# Fitting a helical minibinder to a folate pathway kinase

The site poses a problem of mixed chemistry: greasy side chains that favor burial lie among charged groups and exposed backbone that need water or a polar partner. It belongs to 2-amino-4-hydroxy-6-hydroxymethyldihydropteridine pyrophosphokinase from Bacteroidaceae, and the binder is a 69-residue miniprotein. Every structure and binding outcome here comes from computation, with nothing measured.

Target sequence: MIYTISIGSNKHRKDNLALARRRLSELFPDICFSVEEETEPLFLHHSYLFSNQVARFVSDCQAKEIISLLKAIEREAGRTAEEKKQEIVRLDIDLLSCDSVIYKPEDLKRDYIVRGLKQLSPDNCG

Starting binder: NKKSLEKLSLEENIKLLDELIKHYEKKGMSLEAAAVILSQLFYNNKALGRKFFKKQGYPESKIEEFLKQ

The predicted pose of the binder on its target:
Amino acid sequence: MIYTISIGSNKHRKDNLALARRRLSELFPDICFSVEEETEPLFLHHSYLFSNQVARFVSDCQAKEIISLLKAIEREAGRTAEEKKQEIVRLDIDLLSCDSVIYKPEDLKRDYIVRGLKQLSPDNCG
Amino acid sequence: NKKSLEKLSLEENIKLLDELIKHYEKKGMSLEAAAVILSQLFYNNKALGRKFFKKQGYPESKIEEFLKQ
Repeated sequence: MIYTISIGSNKHRKDNLALARRRLSELFPDICFSVEEETEPLFLHHSYLFSNQVARFVSDCQAKEIISLLKAIEREAGRTAEEKKQEIVRLDIDLLSCDSVIYKPEDLKRDYIVRGLKQLSPDNCG
Repeated sequence: NKKSLEKLSLEENIKLLDELIKHYEKKGMSLEAAAVILSQLFYNNKALGRKFFKKQGYPESKIEEFLKQ
């Protein structure tokens, strides 16, 4: 199955995206990432900038198992109740699709997601 | 998390794909660019991809080009 995910962070953005890329590459050796992109927050009271990537990989794991693995990586970055209240996102990894099955249709409409998906052509995944 | 575990019917999923391609067109994306993005979702089901793109009005030669990835 082909999986598409989004990766975002507004705190220690370089380190947390690097953590995500490292763990995801260990789990999914064929994973391809879009270029890291900075975006403005959509729904936050604080003006924390986000760094985002989109990724694609192949796995025989079921979507429920993939979500559990993604959540484990999020937990490695950590997040306190205080940070959640302050709208701090150390690492957020979302499952967007599995083959033609869409889990996050509103996310697939967002400009930064679409820009990331365009980069994930076969020529860009090495 | 429970939302990410919900399974859509085939009909519901096709409706979402219809909405996505129309959204991309509305944002000024070319028909070719939109098809290239969505064709990746059909890697493991090219027959469904052909049916979907034919319904959208793409020429058969272009559809085969997009699905040859």

Each round makes replacements in the template, the best design so far. Target residues are labelled as such, and all others are the binder's.

## Round 1

The replacements are S to N at position 4 and N to D at position 45, both loop sites without steady target contact. The predicted outcome is a gain in binding, and the pair enters the template. N4 only grazes target Y103 and K104, and D45 finds no steady partner, so the contacts explain little.

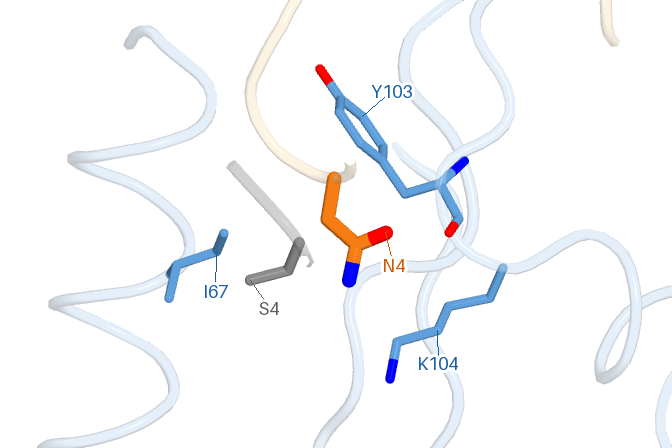
S to N at position 4 near target I67, Y103 and K104, with the old side chain gray, the new one orange and target residues blue. In every panel, a dashed line is a polar contact in that particular model; only those that persist from model to model count as bonds in the text.

## Round 2

I to L at position 37 comes with N to Q at position 44. I37, in helix 2, rests against target L117 and K118, while loop residue N44 hydrogen-bonds to target D99. When the pair is introduced, predicted binding is weakened, and the template stands. No reliable pose emerges. Altered branching or a longer amide could spoil the fit, but the two cannot be separated.

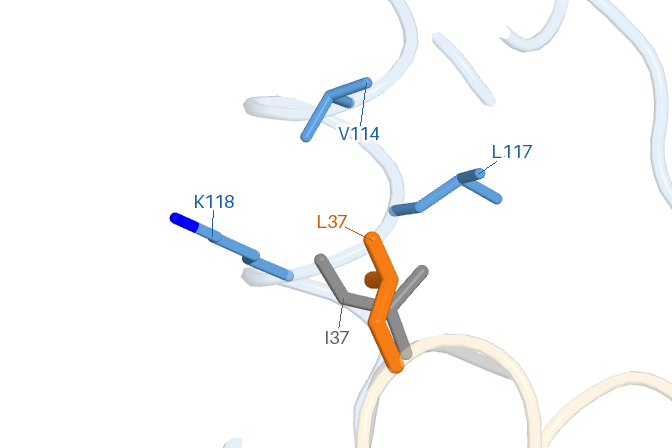
I to L at position 37, with target V114, L117 and K118.

## Round 3

I to V at position 37 shortens the side chain lying on target L117 and K118. The thing to know is that it strengthens the modelled interaction, so V37 is kept. Valine holds the same partners with one carbon fewer, suggesting that a compact, beta-branched group fits more comfortably.

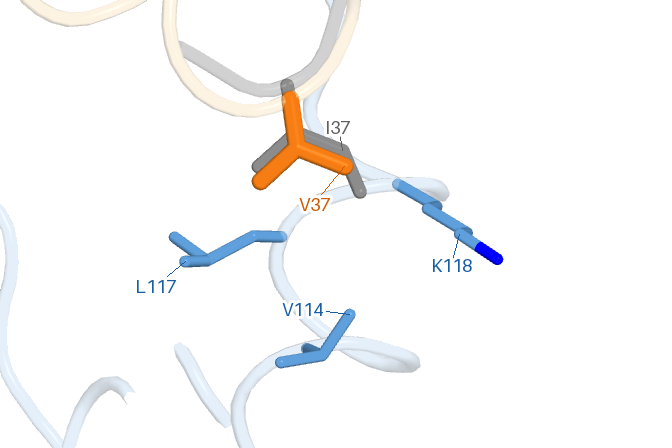
I to V at position 37, with target V114, L117 and K118.

## Round 4

L to D at position 41 alters a helix 2 residue whose backbone hydrogen-bonds to that of target S100. The computed outcome is a large loss of binding, and L41 stays. The variant has no dependable pose. A carboxylate is probably costly to strip of water here, especially near acidic target D99.

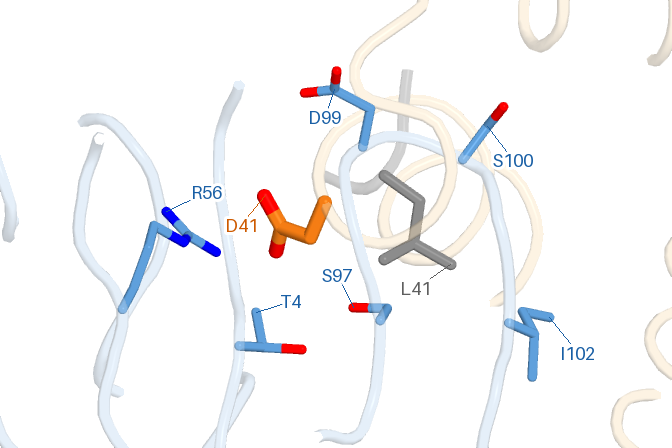
L to D at position 41, laid onto the earlier pose, with target S97, D99, S100 and I102.

## Round 5

The replacements are N to S at position 1, E to S at position 6, Q to K at position 40 and N to Q at position 44. N1 and E6 brush target K71 and Y103, respectively. Q40 hydrogen-bonds to target R56 and the target L117 backbone, and N44 to target D99.

With these introduced, predicted binding is greatly weakened, and none is kept. The pose is uncertain. K40 might repel target R56, and Q44 recurs from round 2, but neither is tested alone.

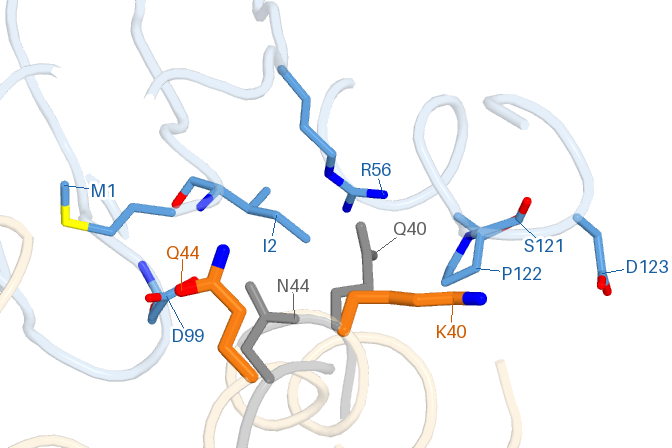
Q to K at position 40 and N to Q at position 44, laid onto the earlier pose, with target I2, R56 and D99.

## Round 6

L to F at position 41 enlarges the residue that pairs its backbone with target S100. This is predicted to strengthen the interaction, and F41 joins the template. The backbone bond survives, while the ring packs against target S97, I102 and L108. It likely fills a largely nonpolar space that leucine leaves open.

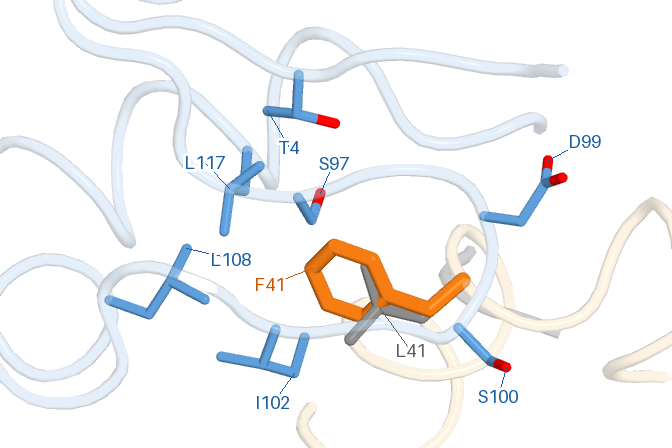
L to F at position 41, with target S97, S100, I102 and L108.

## Round 7

K to E at position 2 accompanies L to I at position 16. K2 has no lasting target contact, and L16, in helix 1, lies on target I102 and P105. The predicted outcome is a gain in binding, and both carry forward. I16 keeps those partners, E2 remains free, and F41 now reaches target L117. Subtle repacking or the changed charge could be responsible.

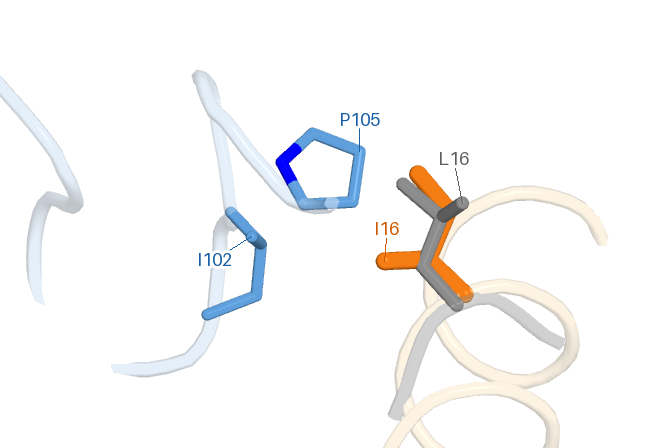
L to I at position 16, with target I102 and P105.

## Round 8

L to R at position 8 is paired with K to Y at position 27. Loop residue L8 skims target I102, and K27, in helix 1, forms a salt bridge with target D111. Predicted binding is left essentially unchanged, as is the template. R8 hydrogen-bonds to the target I102 backbone, while Y27 has no steady partner. The effects may cancel, or both may be small.

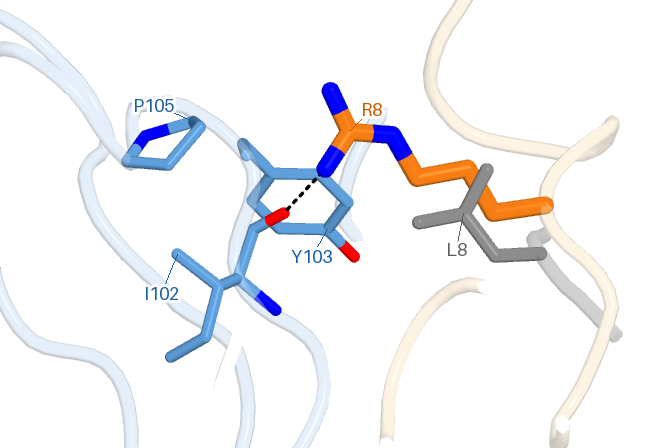
L to R at position 8, with target I102, Y103 and P105.

## Round 9

H to S at position 23 trims a helix 1 residue that leans on target K109 and hydrogen-bonds to its backbone. This leaves the modelled interaction about the same, and the template retains H23. Serine still touches target K109, and K27 takes over the backbone bond, which may compensate.

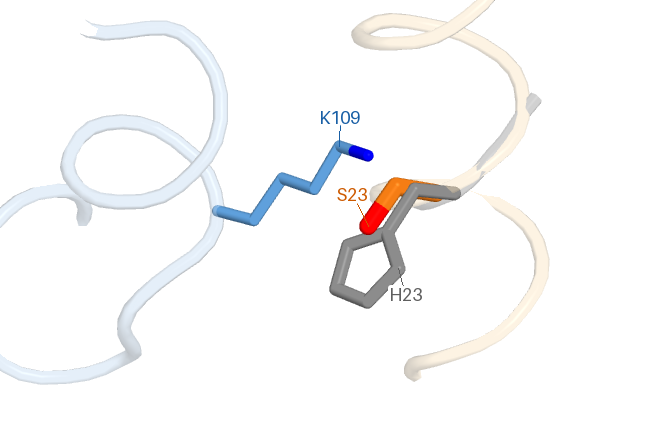
H to S at position 23, with target K109.

## Round 10

F to D at position 41 exchanges the ring that meets target S97, I102, L108 and L117 for an acid. The computed outcome is a loss of binding, so F41 remains.

The pose shifts, with D41 against target D99 and hydrogen-bonded to target S100. Y24, K27 and V36 gain packing, while V37, Q40 and Y43 lose contacts. As round 4 suggests, a small charged group seems a poor substitute for nonpolar bulk here.

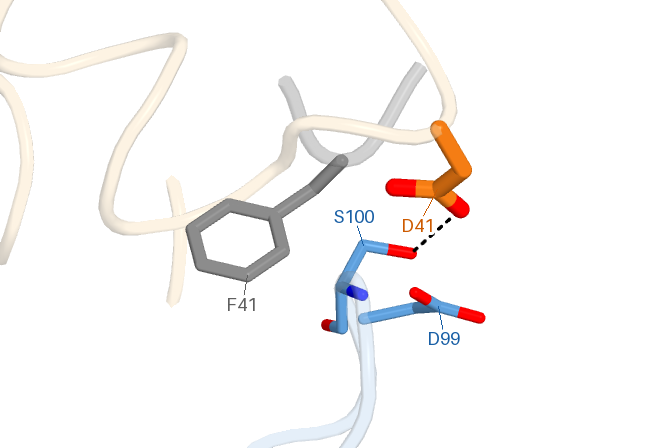
F to D at position 41, with the old binder laid onto the new pose beside target D99 and S100.

## Round 11

F to Y at position 41 comes with L to V at position 48. F41 sits among target S97, I102, L108 and L117, and L48, in helix 3, grazes target S100. When both are introduced, predicted binding is sharply weakened, and both are dropped.

Y41 keeps target S97, I102 and the S100 backbone bond but loses target L108 and L117. V48 has no steady contact, and D45 hydrogen-bonds to target S100 close to the like charge of target D99. The added hydroxyl may be hard to bury, though V48 could share the blame.

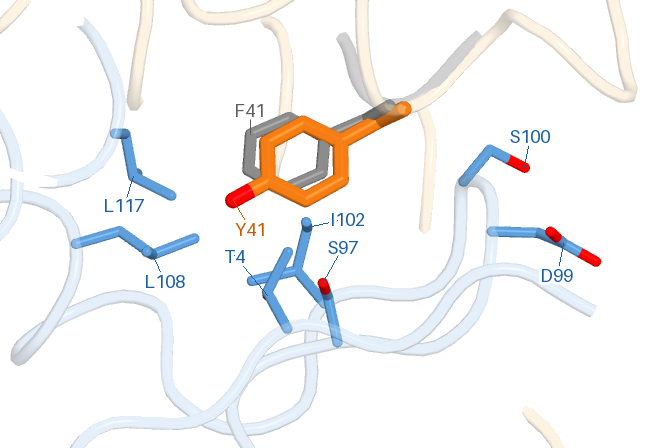
F to Y at position 41, with target S97, I102, L108 and L117.

## Round 12

The replacements are L to V at position 20 and V to Q at position 37. L20, in helix 1, spans target I102, P105, L108 and K109, while V37 meets target L117 and K118. Together they weaken the modelled interaction, and the template stands.

V20 reaches only target L108. Q37 keeps target L117 and hydrogen-bonds to the target V114 backbone, while Q40 loses its bond to the target L117 backbone. Reduced nonpolar packing at either site is a plausible cause.

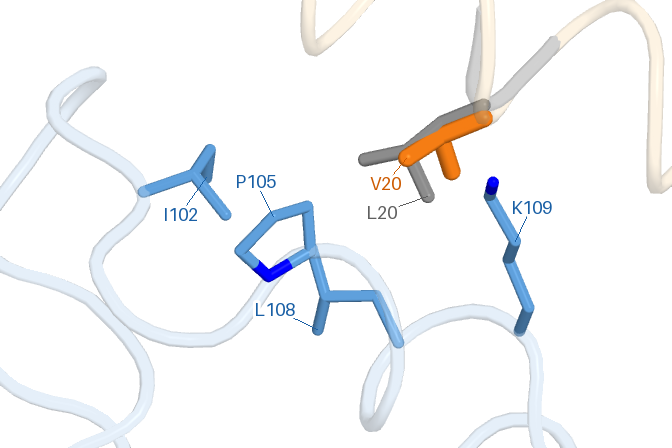
L to V at position 20, with target I102, P105, L108 and K109.

## Round 13

L to K at position 8 accompanies I to L at position 16. L8 lightly touches target I102, and I16 packs against target I102 and P105. The predicted outcome is a gain in binding, and both are adopted.

K8 hydrogen-bonds to the target I102 backbone, and the restored L16 keeps the same partners. F41 slips off target L117, and Y43 off target I2. The new bond may help, though arginine makes it in round 8 without a net gain.

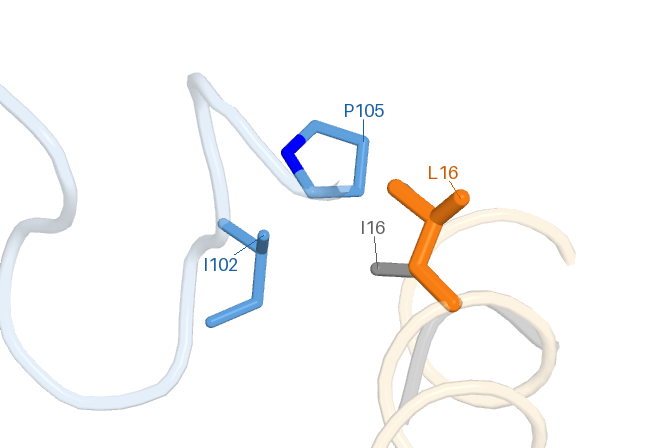
I to L at position 16, with target I102 and P105.

## Round 14

The replacements are H to S at position 23, M to L at position 29, V to T at position 36 and Q to P at position 40. H23 engages target K109, and loop residue M29 lies on target V114 and K118. V36 has no steady partner, while Q40 hydrogen-bonds to target R56 and the target L117 backbone.

With these introduced, predicted binding is improved, and all enter the template. S23 touches target K109, and K27 now packs there and bonds to its backbone. L29 keeps target V114, T36 stays free, P40 rests on target R56, and N44 loses contact with target I2. Proline might stiffen the local backbone, but no single replacement can be credited.

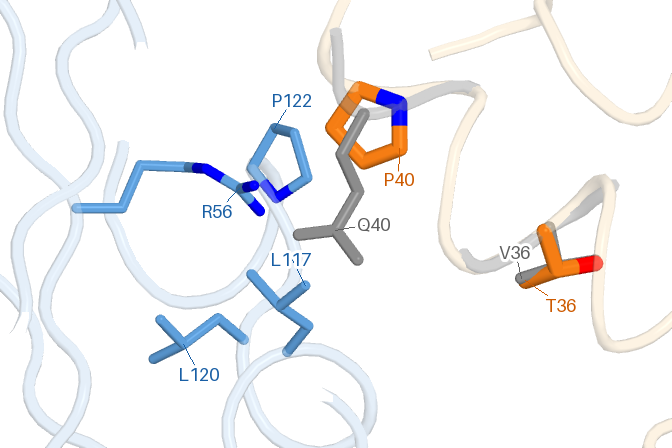
Q to P at position 40 and V to T at position 36, with target R56, L117 and P122.

## Round 15

K to S at position 27 shortens the residue that engages target K109 and forms a salt bridge with target D111. This makes little difference to the modelled interaction, and K27 stays. S27 has no steady contact, so the lysine's bonds seem to add little, perhaps because water competes for them.

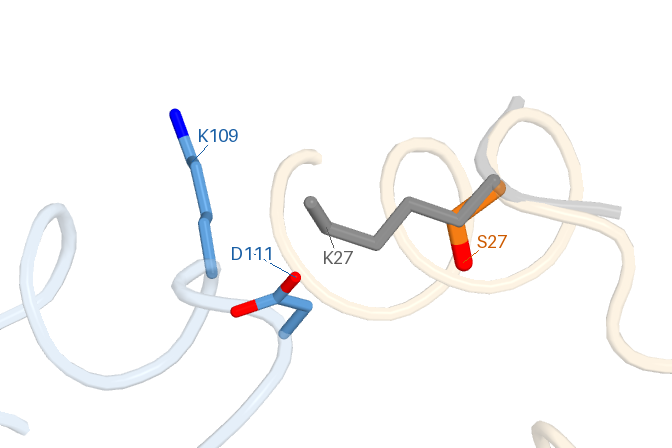
K to S at position 27, with target K109 and D111.

## Round 16

L to I at position 48 reshapes a side chain in faint contact with target S100. The computed outcome is no real change in binding, and L48 is retained. I48 is similarly peripheral. D45 again bonds to target S100 near target D99, so that arrangement alone is unlikely to explain round 11.

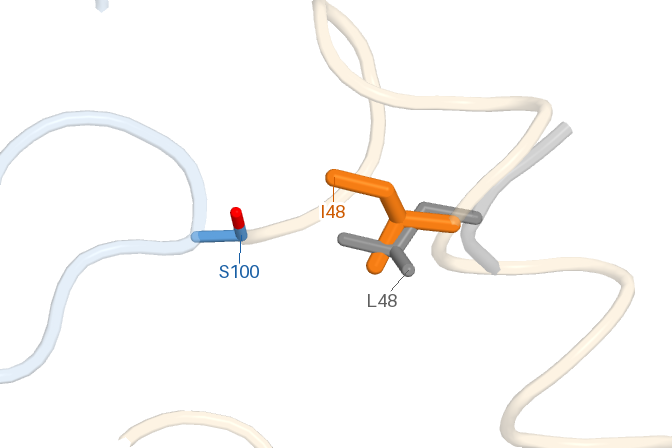
L to I at position 48, with target S100.

## The resulting design

The best design is the round 14 template, with a confidently modelled interface and far better predicted binding than the start.

Final binder: NEKNLEKKSLEENIKLLDELIKSYEKKGLSLEAAATVLSPFFYNDKALGRKFFKKQGYPESKIEEFLKQ

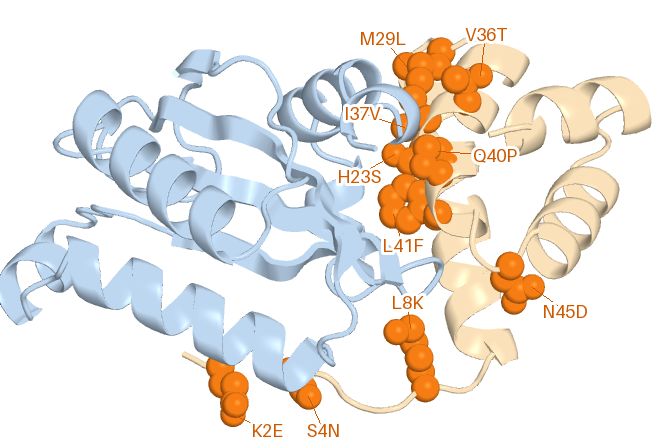
The whole final complex, with the target pale blue, the binder pale orange and side chains that differ from the start as orange spheres.

## What this target wants

The predictions favor nonpolar packing around target I102, P105 and L108, supplied by L16, L17, L20, Y24 and F41. The clearest preferences are phenylalanine at position 41 and compact valine at position 37, against target L117 and K118. Position 16 accepts leucine or isoleucine.

Hydrogen bonds to the target backbone frame this packing: K8 to I102, N13 to S100 and I102, Y24 to L108, and F41 to S100. N44 bonds to target D99, while P40 packs on target R56. Positions 23 and 27 each tolerate serine when changed singly.

Above all, the predictions argue against aspartate at position 41. Y41, V48, V20, L37, Q37, K40 and Q44 also warrant caution, though each appears only alongside other replacements.